# A helical minibinder for Mycobacterial persistence regulator A

The binder covers an exposed helix face on its target, Mycobacterial persistence regulator A from Betaproteobacteria, along with the charged loops beside it. All structures and outcomes here are computed predictions, and real binding may differ.

Target sequence: MVMIADDSKVVRVKTSRLLTAHRYQVLMAEDGLDAARQIEISAPDVLVTDVDMPGMNGLQLSRQLRDNPRTAHLPIIMVTSDNEQLRADAAAAGVNVVLGKPYPEEQLISHIQQLLRSQAGA

Starting binder, 90 residues: SLSPEEEEREIEEDRGIMVEAFRDEFREFYAKLRETEEVRRLRERFNELMRELIEEVTNPEQMQAQFNKLIVVLEEMKKLRREQEAAAAQ

Here is the predicted structure of the unmutated complex.
Amino acid sequence: MVMIADDSKVVRVKTSRLLTAHRYQVLMAEDGLDAARQIEISAPDVLVTDVDMPGMNGLQLSRQLRDNPRTAHLPIIMVTSDNEQLRADAAAAGVNVVLGKPYPEEQLISHIQQLLRSQAGA
Amino acid sequence: SLSPEEEEREIEEDRGIMVEAFRDEFREFYAKLRETEEVRRLRERFNELMRELIEEVTNPEQMQAQFNKLIVVLEEMKKLRREQEAAAAQ
Repeated sequence: MVMIADDSKVVRVKTSRLLTAHRYQVLMAEDGLDAARQIEISAPDVLVTDVDMPGMNGLQLSRQLRDNPRTAHLPIIMVTSDNEQLRADAAAAGVNVVLGKPYPEEQLISHIQQLLRSQAGA
Repeated sequence: SLSPEEEEREIEEDRGIMVEAFRDEFREFYAKLRETEEVRRLRERFNELMRELIEEVTNPEQMQAQFNKLIVVLEEMKKLRREQEAAAAQ
């Protein structure tokens, strides 16, 4: 179960089709508040979140998830327009992986697989 | 495994779904932007990339590359929208 949090319909659709083609079940969230609400009901195995979302952005979402014991270990992949300050902020917020847009599709899949493997081993 | 005919249908379905999504999102962002030289250049770039996607792209790798180019344009429009909103708040 992989959640995609992004305010772009295009990105949600494209990423969902990629993940479904690799046999992942997909949840979609339109922004950070929507993602937080859905995760409260049922946490995914991995969160793929954009940084730049209205209301609660990806950094704020990540920090909130890390502060909640029920979701503190949720693997988080953050996708960004790639900026050194943002990478530092992501690390401080507890984000596991940062991908620059545009990213090769195989990199997203590889990181998801790696994070799921690490979670099972832990 | 998919036959060549089934693969071709999936490619065309993917193109159709994504063309509609790109048009919808572009319309949404563009409608809220004040026309500037930067906005005009992005609109022209978007239209060119869309035409290529619809008329010229023929294989899955080219199509995914085209999707990525269009996404970059939409991300830049989102950035310009934020800048215009910030300027208007002053």

Binder helices 1 and 3 flank target V10. Around it lie the target's basic K9, K14, R17 and K101 and acidic D7, D50 and D52. Each trial modifies the parent, the best design so far. Substituted residues are always the binder's, and the partners they touch are the target's.

1. E25→V and R82→W. On helix 1, E25 hydrogen-bonds to target S8 and the backbone of K9 and V10; on helix 3, R82 pairs with target D52. If the binder takes on both, its engagement will likely be severely impaired. No reliable binding mode emerges, plausibly because two polar anchors disappear together.

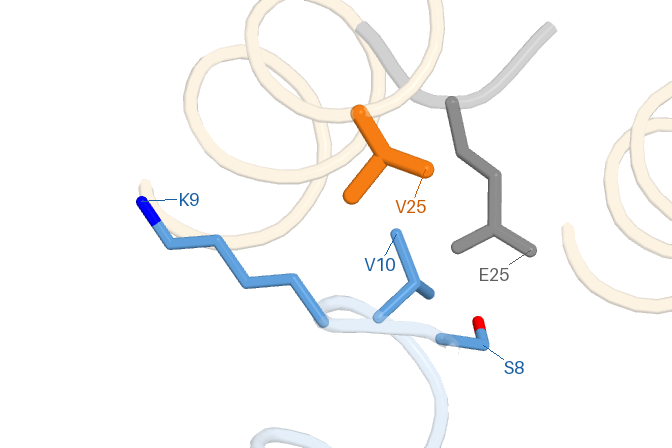
E25→V beside target S8, K9 and V10, with the old side chain gray, the new one orange and target residues blue. Here and below, any dashes link polar atoms that lie close in one sampled model; some don't hold up in repeat predictions, and the text doesn't count them.

2. M18→D and R82→K. M18, on helix 1, rests against target V13 and K14, while R82 pairs with D52. Adding these should make binding weaker. The model cannot place the binder with confidence. Aspartate may suit this partly nonpolar site poorly, though the two effects are not separated.

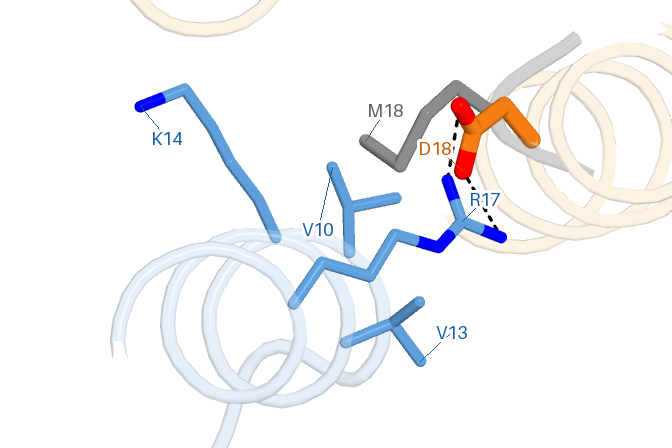
M18→D near target V10, V13, K14 and R17.

3. F67→D and R82→K. F67, on helix 3, lies against target K14, and R82 bridges to D52. These are expected to leave the complex about as stable, so the parent stays. D67 forms a salt bridge with K14, perhaps compensating for the ring. K82 keeps the D52 bridge, which points to M18→D as the likelier problem in trial 2.

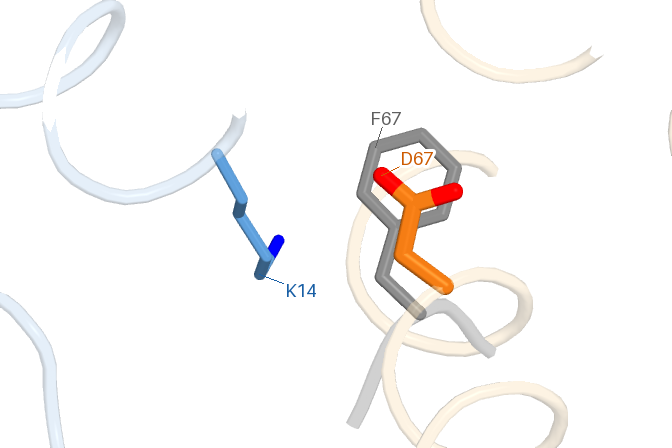
F67→D beside target K14.

4. E25→V, K78→M and R82→G. E25 holds the target around S8, while K78 and R82 on helix 3 pair with D7 and D52. In this variant, the predicted hold is far weaker. The binder has no dependable placement, probably because all three charged attachments are gone.

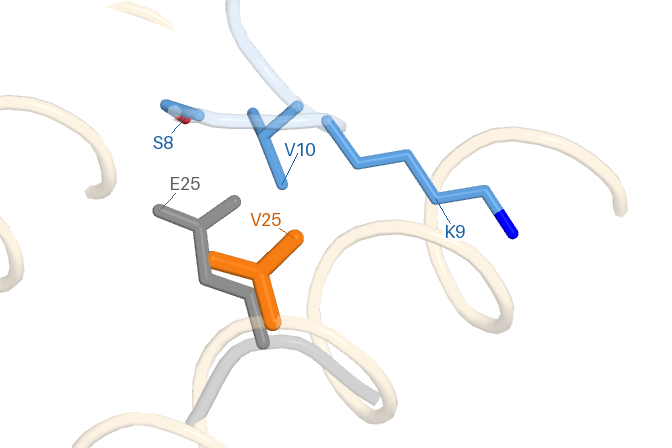
E25→V laid onto the parent's pose, with target S8, K9 and V10.

5. A21→L and F29→R, both on helix 1. A21 touches target V10, and F29 has no consistent partner. This variant is predicted to bind better and becomes the parent. L21 spans K9, V10 and V13, while R29 only grazes D7 and S8. Binder N68 gains a hydrogen bond to K14, although binder D24 loses its bridge to K9. Wider nonpolar coverage is a plausible explanation, but neither substitution is tested alone.

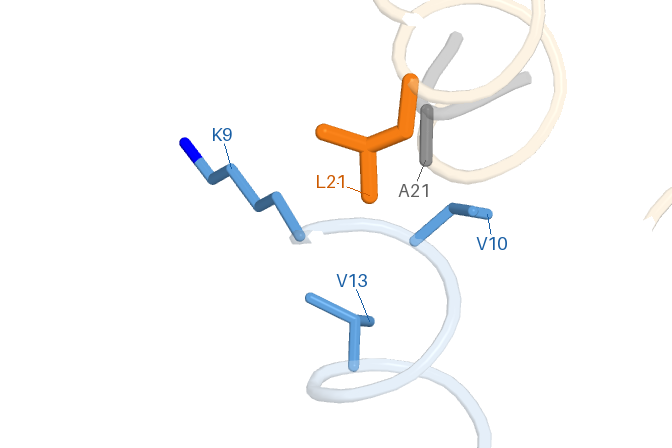
A21→L beside target K9, V10 and V13.

6. M18→L and F22→I. M18 now covers target V10, V13 and K14, and F22, also on helix 1, touches V10. Incorporating these is predicted to reduce affinity. I22 still meets V10, but L18 loses steady contact, and the N68 bond to K14 goes. Methionine's long, flexible chain may reach where branched leucine cannot.

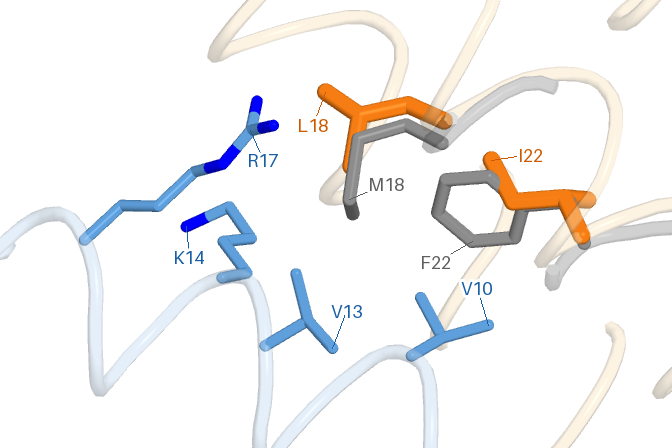
M18→L and F22→I near target V10, V13, K14 and R17.

7. I17→L and F22→Y. I17, on helix 1, leans on target R17, and F22 on V10. If the binder takes these on, engagement will likely be impaired. Both contacts survive, but binder I71 comes away from V11 and K14, suggesting that helix 3 sits less snugly.

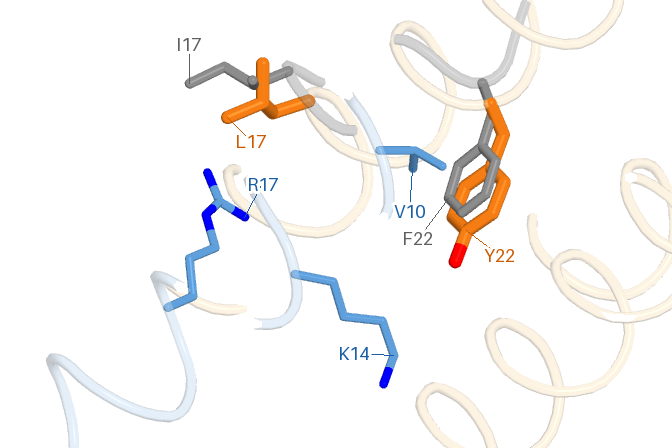
F22→Y and I17→L near target V10, K14 and R17.

8. I17→V, N68→D and E75→D. I17 touches target R17. On helix 3, N68 hydrogen-bonds to K14 and touches P102, while E75 pairs with K101 but lies near the like-charged D50. Adding all three should make binding tighter, and they are carried forward. V17 only brushes R17, but D68 makes a salt bridge with K14. D75 keeps K101, hydrogen-bonds to S81 and no longer crowds D50. Better charge matching probably explains the combined gain.

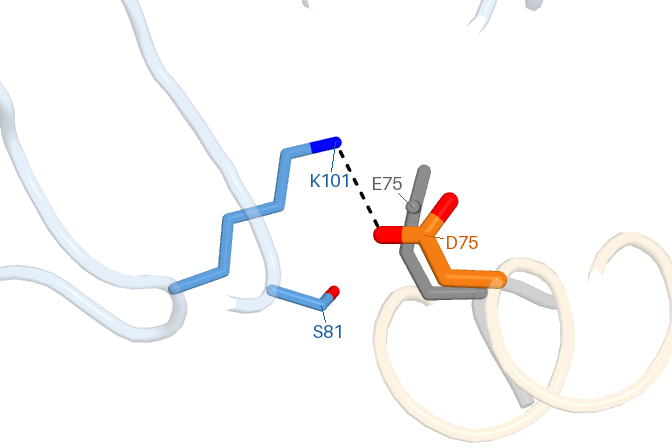
E75→D beside target S81 and K101.

9. E25→Q and K78→T. E25 bonds to target S8 and the V10 backbone; K78 now engages D7, D50 and D52. These are expected to weaken the complex greatly. No convincing arrangement is found. Glutamine keeps glutamate's shape without its charge, and threonine is short and neutral, so either loss could be responsible.

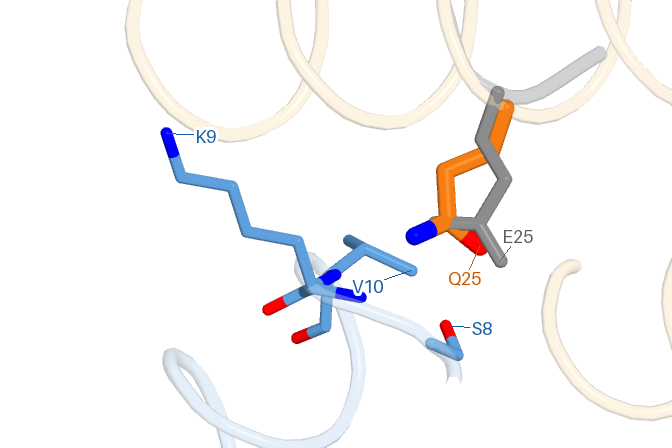
E25→Q laid onto the parent's pose, with target S8, K9 and V10.

10. F22→Y and D68→E. F22 touches target V10; D68 pairs with K14 and rests on P102. In this variant, the modelled hold is much weaker. Both new residues keep those contacts, and M18 slipping off V10 hardly explains so large a drop. Tyrosine has now appeared in two setbacks, so its hydroxyl may be unwelcome.

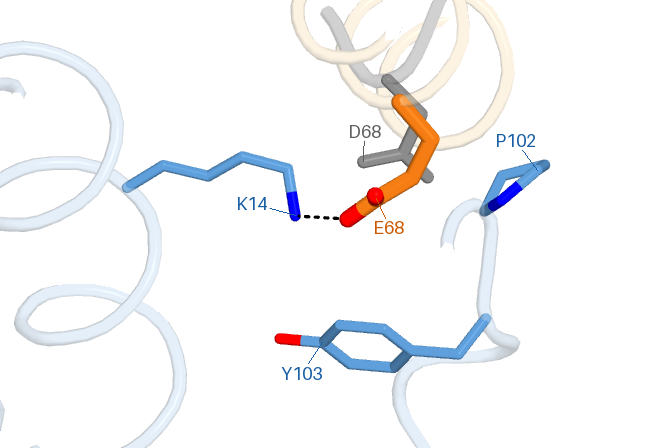
D68→E near target K14, P102 and Y103.

11. E25→P, D68→E and D75→A. The old residues bond to target S8 and V10, to K14, and to S81 and K101, respectively. This variant is predicted to bind far worse and is dropped. Its placement is uncertain. Proline cannot supply glutamate's hydrogen bonds and may distort helix 1, while alanine cannot pair with K101.

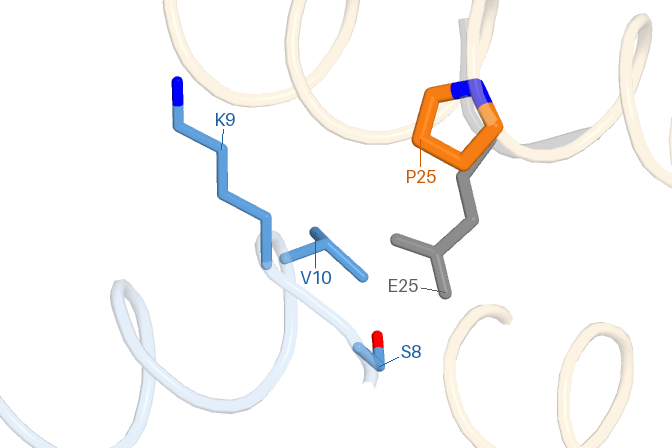
E25→P laid onto the parent's pose, with target S8, K9 and V10.

12. E20→P and V72→S. E20, on helix 1, has no regular partner, and V72, on helix 3, skims target P102. Incorporating these is predicted to boost affinity, giving a new parent. Neither new residue steadily touches the target. Instead, R29 gains a bridge to D7, and E25 and I71 settle against V10 as L21 leaves it. The benefit seems indirect, perhaps a small repositioning of the helices.

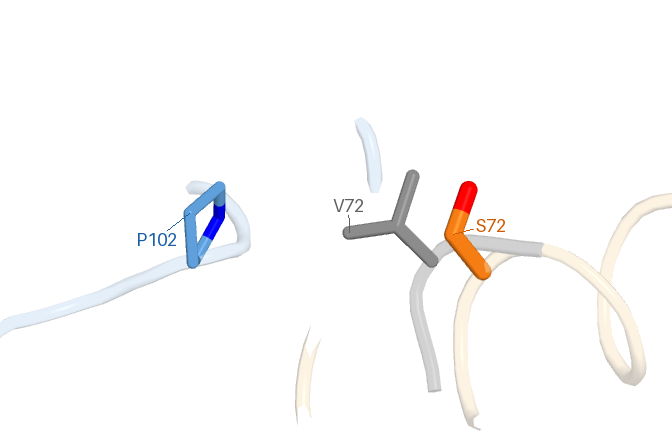
V72→S near target P102.

13. V17→Q and L21→Q. V17 lies against target R17, and L21 against K9 and V13. If the binder takes on both, engagement will likely be impaired. Q17 hydrogen-bonds to R17, but Q21 touches only V10, from which M18 and I71 withdraw. The added bond apparently fails to repay the lost nonpolar packing.

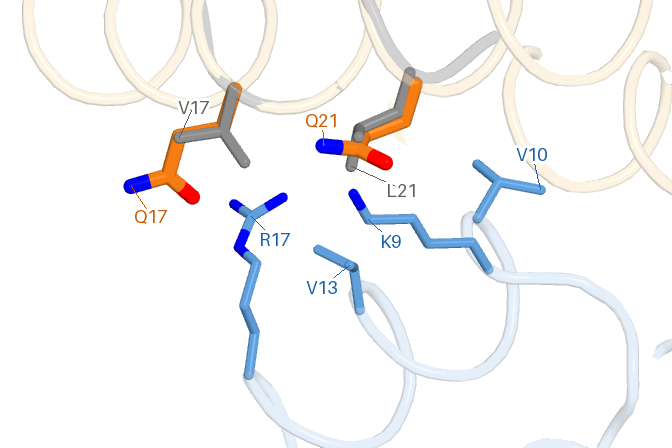
L21→Q and V17→Q near target K9, V10, V13 and R17.

14. F22→L and L74→F. F22 rests on target V10, which L74 on helix 3 only just reaches. Adding these should make little difference to binding, and the parent stays. Both new residues contact V10, so the larger side chain may offset the smaller.

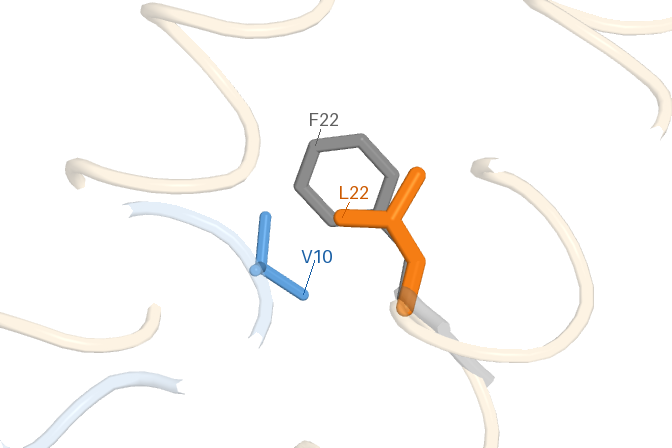
F22→L beside target V10.

15. E13→T and K78→H. E13, on helix 1, grazes target R17; K78 bridges D7 and D50 and bonds to the D52 backbone. These are expected to weaken the complex. T13 remains marginal. H78 hydrogen-bonds to D52 but makes neither salt bridge, and R29 also loses D7. Shorter and mostly neutral, histidine probably serves this acidic cluster poorly.

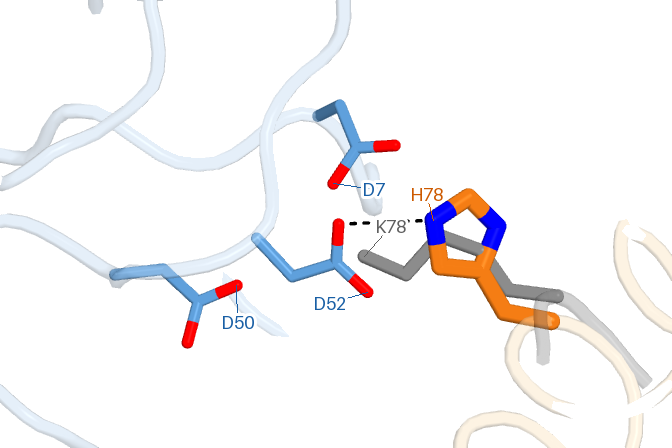
K78→H beside target D7, D50 and D52.

16. F22→H and K78→R. F22 covers target V10, and K78 sits among D7, D50 and D52. In this variant, the predicted hold is far weaker. The model finds no trustworthy complex. Histidine may be too polar beside V10, or arginine too bulky for the cluster despite its charge.

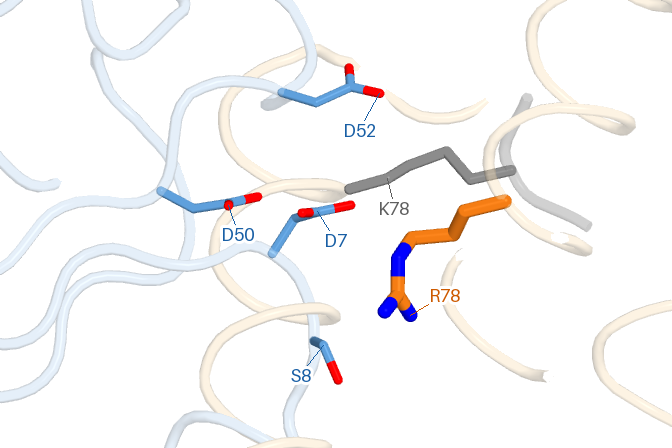
K78→R laid onto the parent's pose, with target D7, S8, D50 and D52.

The best design comes from trial 12 and carries I17→V, E20→P, A21→L, F29→R, N68→D, V72→S and E75→D. It is predicted to bind far better than the start, with a confidently modelled interface.

Final binder: SLSPEEEEREIEEDRGVMVPLFRDEFRERYAKLRETEEVRRLRERFNELMRELIEEVTNPEQMQAQFDKLISVLDEMKKLRREQEAAAAQ

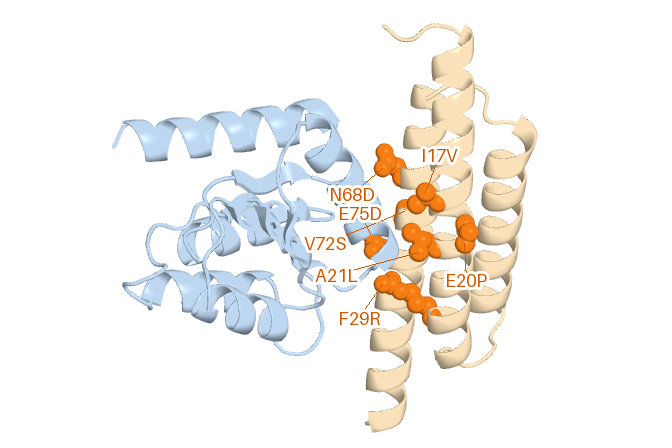
The final complex, with the target pale blue, the binder pale orange and side chains that differ from the start as orange spheres.

The predictions favor a nonpolar center ringed by matched charges. Binder M18, L21, F22 and I71 cover the patch around target V10, V11 and V13. Acidic D14, D68 and D75 meet target R17, K14 and K101, with short aspartates preferred at 68 and 75. Basic R29, K78 and R82 face the target's acidic cluster, and E25 grips S8 and the backbone beyond it. Positions 67 and 82 appear more tolerant, as does 22 when it stays nonpolar.

The predictions argue against polar residues at 18, 21 or 22, leucine at 18, and replacing E25 or K78. Every variant lacking either of those two is predicted to bind worse, though each also carries other substitutions.